The target is a bacterial nitroreductase domain-containing protein.

Target sequence: MADTETRADLRLTVHQFRRSNRRRVFPPVLHVGALTGPAVHWPLEDDSPAPDAGLRAEIASALLSRALLDHDRPAWWLTRVGVPEPHDLDLAWAPVLDRVSAEAGIEPRCIVVVTKAGWFEPLGDDRATWTRLRVRGTV

Starting minibinder sequence: MSAETVAEALQAFFDDYQNYGLISLRALRRIVEYARSSKGVEAYLYEDANGRARLEVYRKDERR

Structure prediction before any mutation:
Amino acid sequence: MADTETRADLRLTVHQFRRSNRRRVFPPVLHVGALTGPAVHWPLEDDSPAPDAGLRAEIASALLSRALLDHDRPAWWLTRVGVPEPHDLDLAWAPVLDRVSAEAGIEPRCIVVVTKAGWFEPLGDDRATWTRLRVRGTV
Amino acid sequence: MSAETVAEALQAFFDDYQNYGLISLRALRRIVEYARSSKGVEAYLYEDANGRARLEVYRKDERR
């Protein structure tokens, strides 16, 4: 589960994403680093050939190694179009990001998917969509 | 746009290999070949006459 500070940072990440990606259609991108600061980016294409699991791991390892130059505990996030529910792309990458991080001895701040509607954990149950006014189950 | 972002990332990975040994040459070679085949990046990783790895990245930014 994301702690209070991480959830606050994720809200800002979604805001920054919306402002920097005003187009309605854009390629998915994998990010690693600081949610509200410096990060490394790698475009993910749906075009063939898609990378196999081994190549995904090598890309993730290279990205993580780069991020660790500036951060002890980077975050992973994947930005894309679509709804904040798991897509095949998310499920292809998220387990690899988790495994590569564990092999490097790193517990990342989070592994999330970010859409313009909000963020969610593809490997867990945590999520937030900021378009909802109240989540605090009043009543 | 996508190709330009990948080109920048490849240069950064090469610098990490060269300066810090953070990425193996084998992994870098696989990533470069993937970038060429799947993302259309004109990038070439080779060994020069002194046995040192070199990365050349060519952009399709043909503006005048």

All structures and binding changes described here are computed predictions, not laboratory observations.

Trial 1 takes the starting design as the baseline and makes the mutations T5Q and A27R. Binder Thr5, in the first helix, rests on target Pro43, and binder Ala27, in the second, lies against target Glu58. For this variant, predicted affinity relative to the baseline falls. No reliable bound structure emerges, so neither mutation can be singled out, and both are dropped.

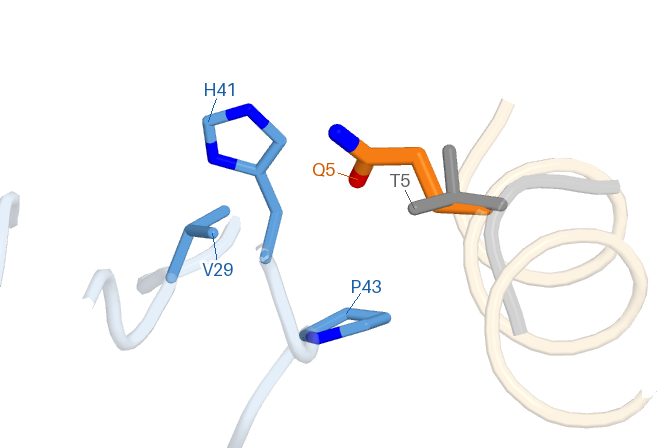
T5Q beside target Val29, His41 and Pro43, with the old side chain in gray, the new one in orange and target residues in blue. The close-ups each come from a single predicted structure, whose polar contacts are dashed; only those that persist from model to model count as bonds in the text.

Trial 2 pairs F13L with A49E. Binder Phe13 reaches from the first helix to target Trp42, Ala62 and Leu63, while binder Ala49 sits in a loop with no lasting contact. The pair pushes predicted binding sharply downward. The new contacts are uncertain. Leucine may fill this hydrophobic patch less well than a phenyl ring, although A49E could also contribute.

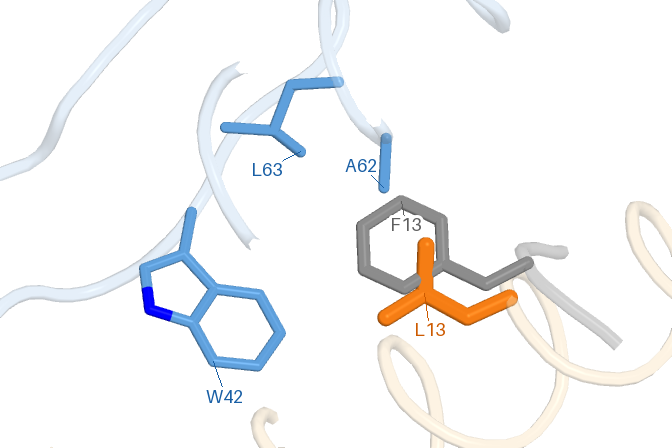
F13L with target Trp42, Ala62 and Leu63.

Trial 3 makes Y34W alone. Binder Tyr34, in the second helix, nestles among target Trp42, Pro51, Leu55 and Ile59. Per the model, binding moves far below the baseline. The variant cannot be placed with confidence. Tryptophan is also aromatic, so its greater bulk or different shape is the likely difficulty.

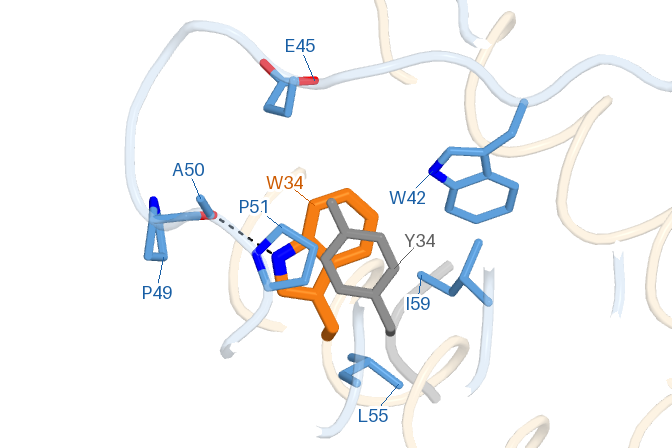
Y34W among target Trp42, Pro51, Leu55 and Ile59.

Trial 4 combines I23W, R30V and I31G. Binder Ile23, in the loop between the helices, touches target Ala62. In the second helix, binder Arg30 forms salt bridges with target Asp52 and Glu58 and leans on Leu55, while binder Ile31 meets target Trp42, Glu58 and Ile59. Judged against the baseline, the variant's predicted hold is much looser. There is no dependable structure to inspect, but removing both a complementary charge and a hydrophobic side chain is plausibly costly, and glycine tends to destabilize helices.

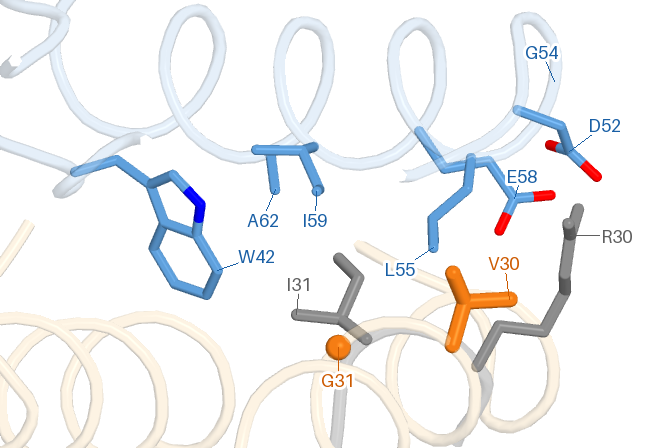
R30V and I31G, laid onto the earlier design's pose, near target Trp42, Asp52, Glu58 and Ile59.

Trial 5 introduces K39F in the second helix. Binder Lys39 lies against target Trp42 and hydrogen-bonds to the backbone of target Pro43. Computed affinity increases greatly, and this variant becomes the baseline. Binder Phe39 now rests on target Pro43, and binder Tyr34 gains a hydrogen bond to the backbone of target Pro49 while losing touch with target Trp42. Binder Ser2 loses its hydrogen bond to target Glu45. Aromatic rings sit well against proline, which may explain the gain together with the tyrosine's new bond.

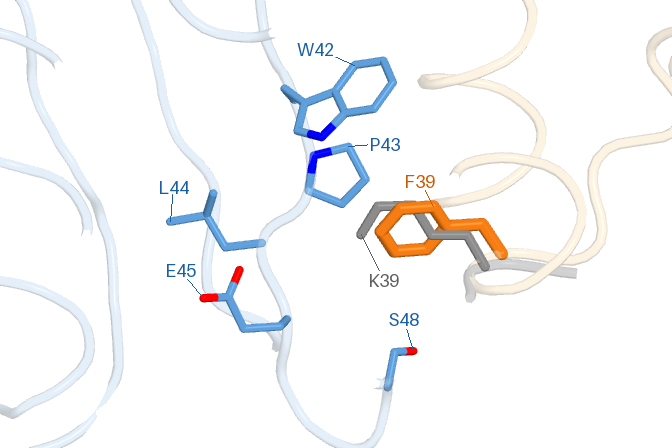
K39F beside target Trp42, Pro43 and Glu45.

Trial 6 brings together M1V, S2F and Y34E. At the binder's N-terminus, Met1 grazes target Val29 and Ser2 touches target Pro43. Binder Tyr34 bonds to target Pro49 and contacts Pro51, Leu55 and Ile59. This sequence is predicted to bind much more loosely than the baseline. Binder Phe2 spreads over target Pro27, Val29 and Pro43, and binder Ser38 bonds to target Glu45, but binder Glu34 keeps only target Leu55 and sits near the negative charge of Glu45. Lost packing and charge repulsion probably outweigh the additions.

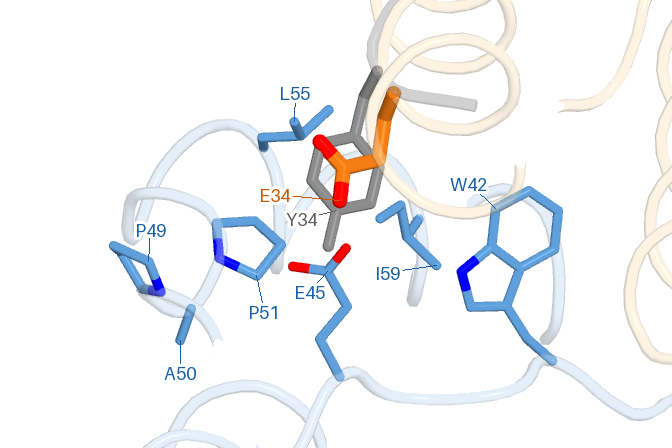
Y34E with target Glu45, Pro49, Pro51, Leu55 and Ile59.

Trial 7 couples Y34W with S38Y. Binder Tyr34 has the contacts just described, and binder Ser38, a helical turn away, only brushes target Ser48 and Pro49. For this variant, predicted affinity falls steeply. Its placement is unresolved, though two enlarged side chains might crowd the same target loop.

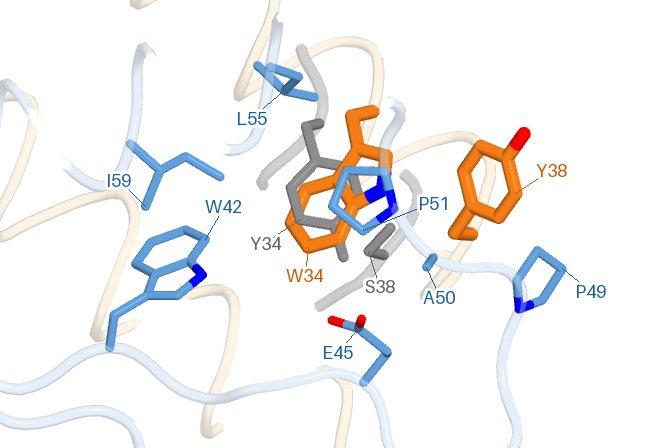
Y34W and S38Y near target Glu45, Pro49 and Pro51.

Trial 8 makes S2V, D16F and S38L. Binder Ser2 touches target Pro43, binder Asp16 in the first helix forms a salt bridge with target Arg66, and binder Ser38 skims target Ser48 and Pro49. Together, the mutations push modelled binding strongly downward. No trustworthy complex results. Losing the salt bridge is one candidate cause, but three polar residues turn hydrophobic at once.

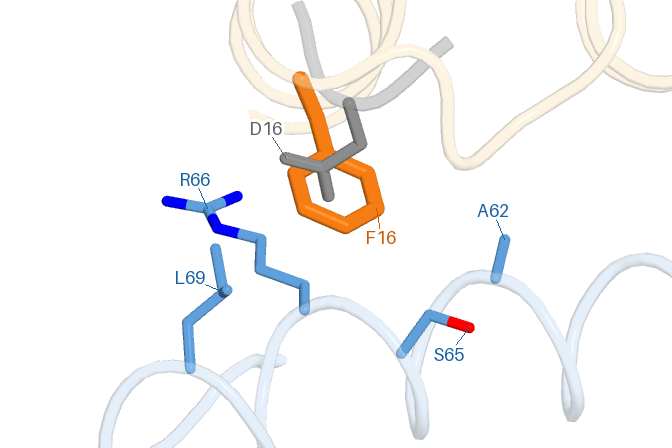
D16F beside target Ser65, Arg66 and Leu69.

Trial 9 makes only D16R, reversing the charge of the binder residue paired with target Arg66. Per the model, binding moves far downward from the baseline. The bound arrangement is uncertain, but attraction has presumably become repulsion. Along with trial 8, this suggests that the position needs its negative charge.

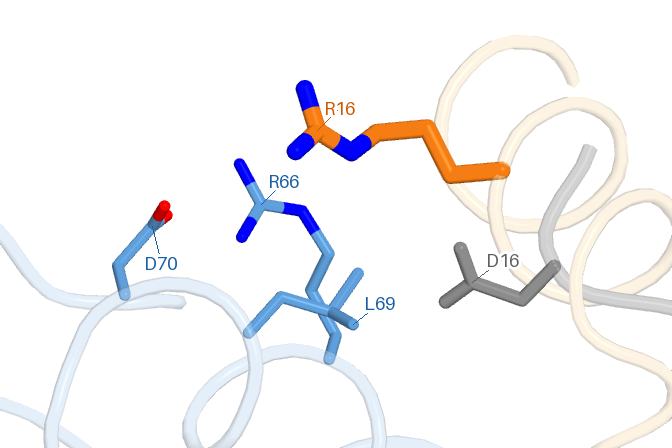
D16R near target Arg66, Leu69 and Asp70.

Trial 10 tests A27P, where binder Ala27 touches target Glu58. Judged against the baseline, the predicted hold is much looser. Proline keeps that contact, and binder Tyr34 even regains target Trp42, so the contacts do not explain the loss. Proline lacks a backbone amide hydrogen and may strain the second helix.

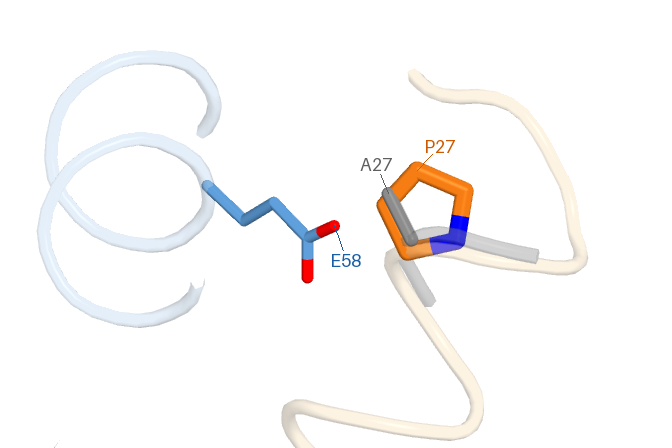
A27P next to target Glu58.

Trial 11 makes S37A and S38A in the second helix. Binder Ser37 has no persistent partner, and binder Ser38 lightly touches target Ser48 and Pro49. Predicted affinity increases, and both mutations join the baseline. The backbone of binder Ala38 hydrogen-bonds to target Ser48, binder Phe39 picks up target Trp42, and binder Ala37 stays out of contact. Alanine favors helices more than serine does, so the pair may steady this segment, though their separate shares are unknown.

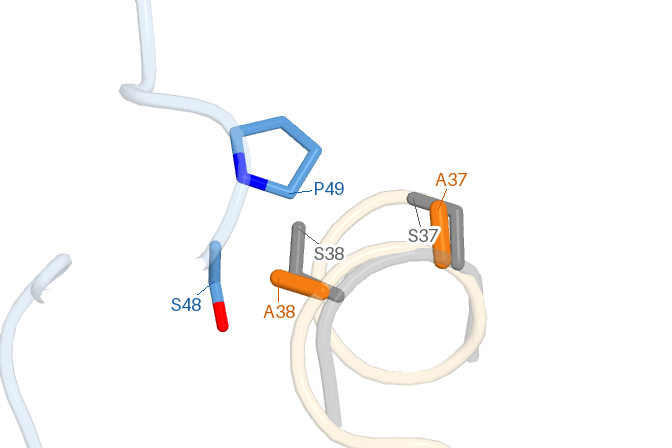
S37A and S38A with target Ser48 and Pro49.

Trial 12 combines I31L and Y34W. Binder Ile31 contacts target Trp42, Glu58 and Ile59, while binder Tyr34 bonds to target Pro49 and lies against Pro51, Leu55 and Ile59. This sequence is expected to bind far more loosely than the baseline. The model settles on no convincing complex. The result agrees with Y34W alone, so it reveals little about I31L.

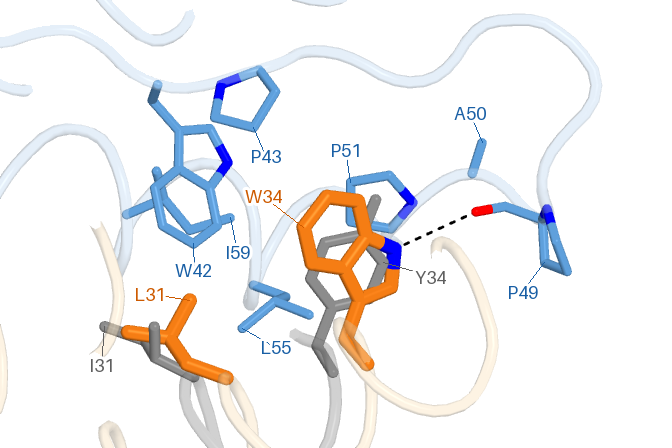
I31L and Y34W among target Trp42, Pro51, Leu55 and Ile59.

Trial 13 introduces T5M, D15E and A27S. In the current baseline, binder Thr5 touches target His41, binder Asp15 in the first helix has no regular partner, and binder Ala27 meets target Glu58. For this variant, predicted affinity rises, and all three mutations are carried forward. Binder Met5 extends across target Val29, His41, Trp42 and Pro43, binder Ser27 hydrogen-bonds to target Glu58, and binder Glu15 just reaches target Arg66. Binder Phe39 gives up target Trp42. Broader hydrophobic coverage and the new hydrogen bond are both plausible contributors, but neither is tested alone.

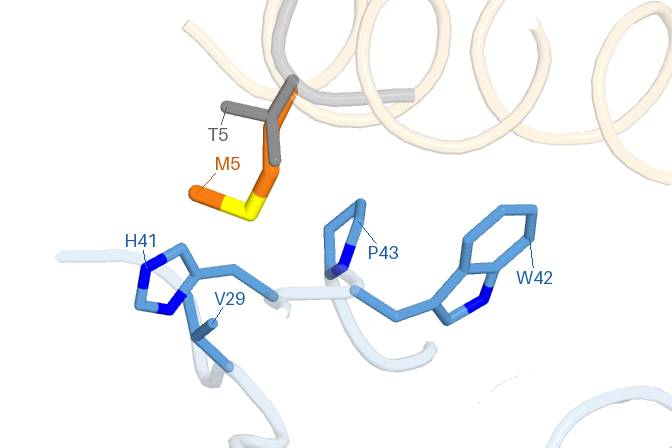
T5M with target Val29, His41, Trp42 and Pro43.

Trial 14 makes A12M in the first helix, where binder Ala12 lies against target Arg66. The mutation leaves predicted binding basically where it was, and the baseline keeps alanine. Methionine touches the same arginine and finds no further partner, so its extra length seems to add little.

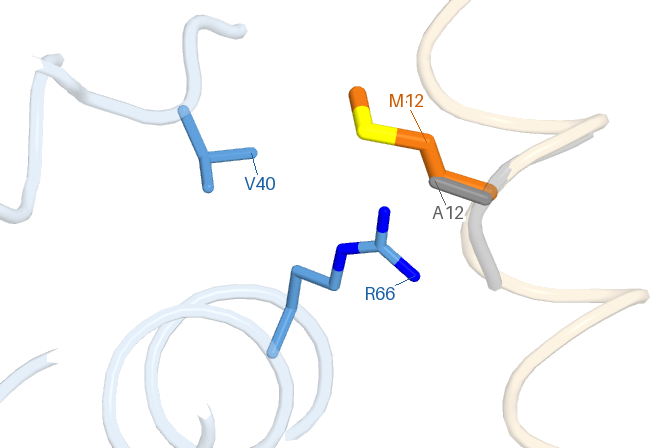
A12M near target Val40 and Arg66.

Trial 15 tests Y34L. Binder Tyr34 now contacts target Trp42, Pro51, Leu55 and Ile59 and bonds to the backbone of target Pro49. Per the model, binding moves sharply downward from the baseline. Leucine retains only target Pro51 and Leu55, and binder Ala38 loses its bond to target Ser48. Despite some new contacts elsewhere, a shorter side chain with no hydroxyl apparently cannot span this site.

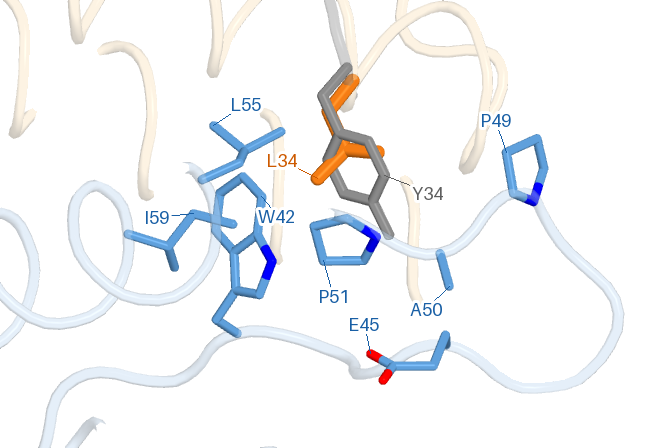
Y34L among target Trp42, Pro49, Pro51, Leu55 and Ile59.

Trial 16 pairs I23T with Y34W. Binder Ile23 now only grazes target Ala62, and binder Tyr34 starts with the same partners as in trial 15. Against the baseline, the computed hold is far looser. Binder Thr23 rests on target Ala62, and binder Trp34 preserves all the tyrosine's contacts, including the hydrogen bond, while binder Ala38 loses its bond to target Ser48. The larger ring may displace the nearby helix, but the contacts explain so large a drop poorly.

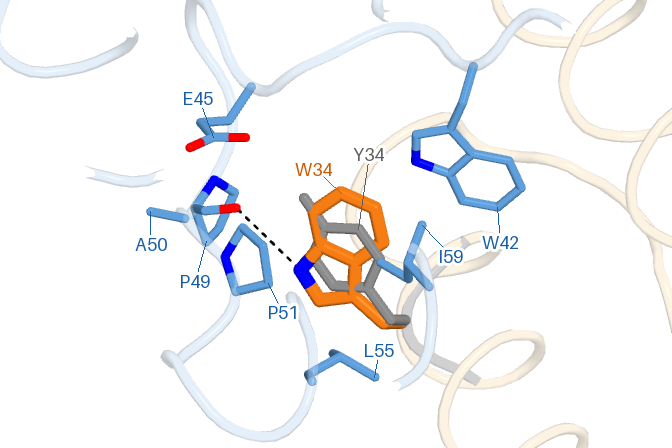
Y34W beside target Trp42, Pro49, Pro51, Leu55 and Ile59.

Trial 17 makes M5E, F39Y and E47P. Binder Met5 covers target Val29, His41, Trp42 and Pro43, binder Phe39 rests on target Pro43, and binder Glu47 sits in a strand without a target partner. Predicted affinity decreases relative to the baseline. Binder Glu5 holds no stable contact, although binder Met1 takes over part of the vacated patch. Binder Tyr39 adds a hydrogen bond to the backbone of target Pro43, while binder Ser2 leaves that proline and binder Tyr20 and Leu22 leave target Leu69. Lost methionine packing or a proline in the strand could be responsible.

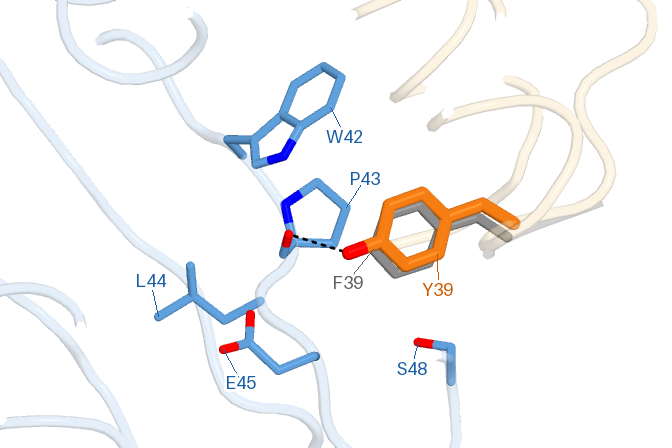
F39Y near target Trp42, Pro43 and Leu44.

Trial 18 combines S2R, M5V and F39K. Binder Ser2, Met5 and Phe39 all touch target Pro43, with the methionine also covering target Val29, His41 and Trp42. This sequence is predicted to bind much more loosely than the baseline. Binder Arg2 gains a salt bridge to target Glu45, but binder Val5 reaches only target Pro43. Binder Lys39 resumes its original contacts, and binder Tyr34 loses its bond to target Pro49. This mirrors trial 5, suggesting that F39K accounts for part of the loss.

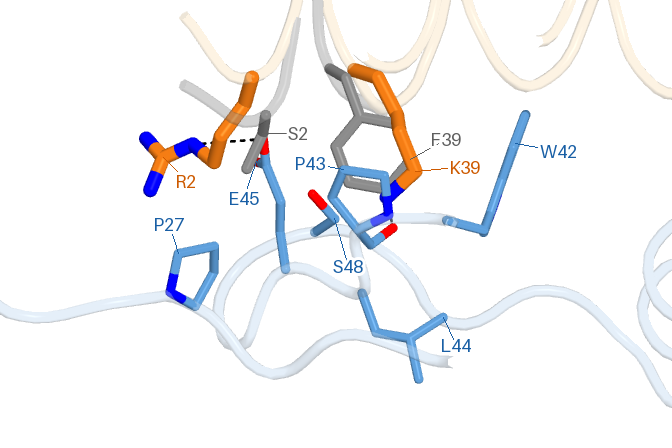
F39K and S2R with target Pro27, Trp42, Pro43 and Glu45.

Trial 19 makes F39Y alone, where binder Phe39 rests on target Pro43. For this variant, predicted affinity stays about level, and the baseline keeps phenylalanine. Tyrosine preserves the packing and adds a hydrogen bond to that proline's backbone. The ring seems to matter more than the bond, perhaps because the hydroxyl must give up water to form it. The loss in trial 17 therefore probably stems from its other mutations.

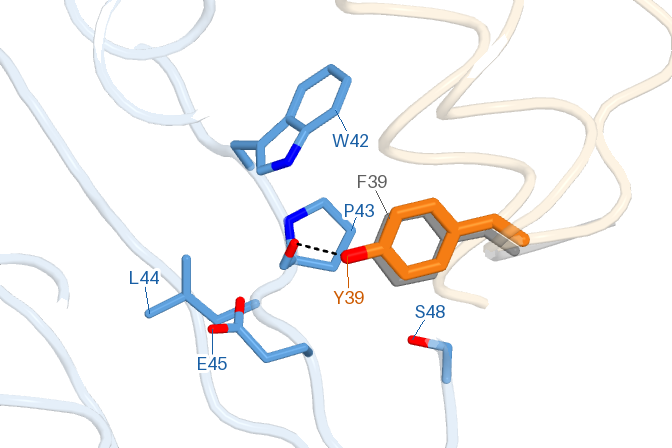
F39Y beside target Trp42, Pro43 and Glu45.

The best design overall comes from trial 13 and carries T5M, D15E, A27S, S37A, S38A and K39F. It is predicted to bind far better than the start, with a confidently modelled interface.

Final sequence: MSAEMVAEALQAFFEDYQNYGLISLRSLRRIVEYARAAFGVEAYLYEDANGRARLEVYRKDERR

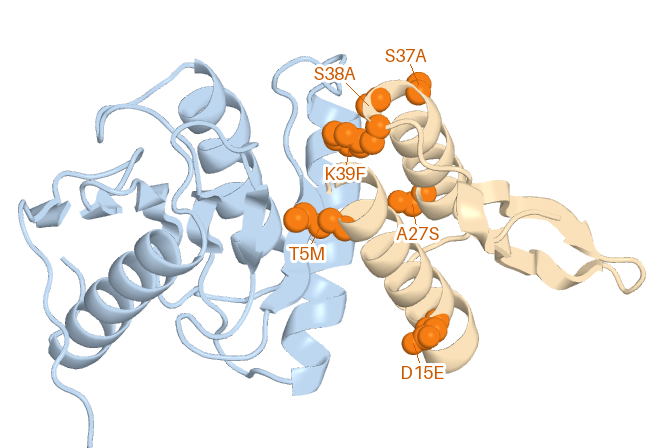
The whole final complex, with the target in pale blue, the binder in pale orange and side chains that differ from the start as orange spheres.

The predictions favor a binder that surrounds target Trp42 and its neighbors with hydrophobic side chains. The binder's first helix supplies Val6, Ala9, Leu10 and Phe13, along with a long, flexible Met5. Its second helix supplies Ile31, Tyr34 and an aromatic ring at position 39, either phenylalanine or tyrosine, against target Pro43. At binder position 34, only tyrosine fares well among the residues tried, combining packing with a hydrogen bond to the backbone of target Pro49.

Around this core, the predictions favor acidic binder Asp16 opposite target Arg66, basic binder Arg30 and small, polar Ser27 opposite target Glu58, and binder Tyr20 and Leu22 against target Leu69. Alanines suit binder positions 37 and 38 as a pair. The changes to avoid in the binder are replacing Tyr34, reversing the charge at 16, placing proline at 27 and restoring lysine at 39. Less certainly, because the mutations come in groups, the predictions also disfavor smaller side chains at 13, 30 and 31, and a short or charged one at 5.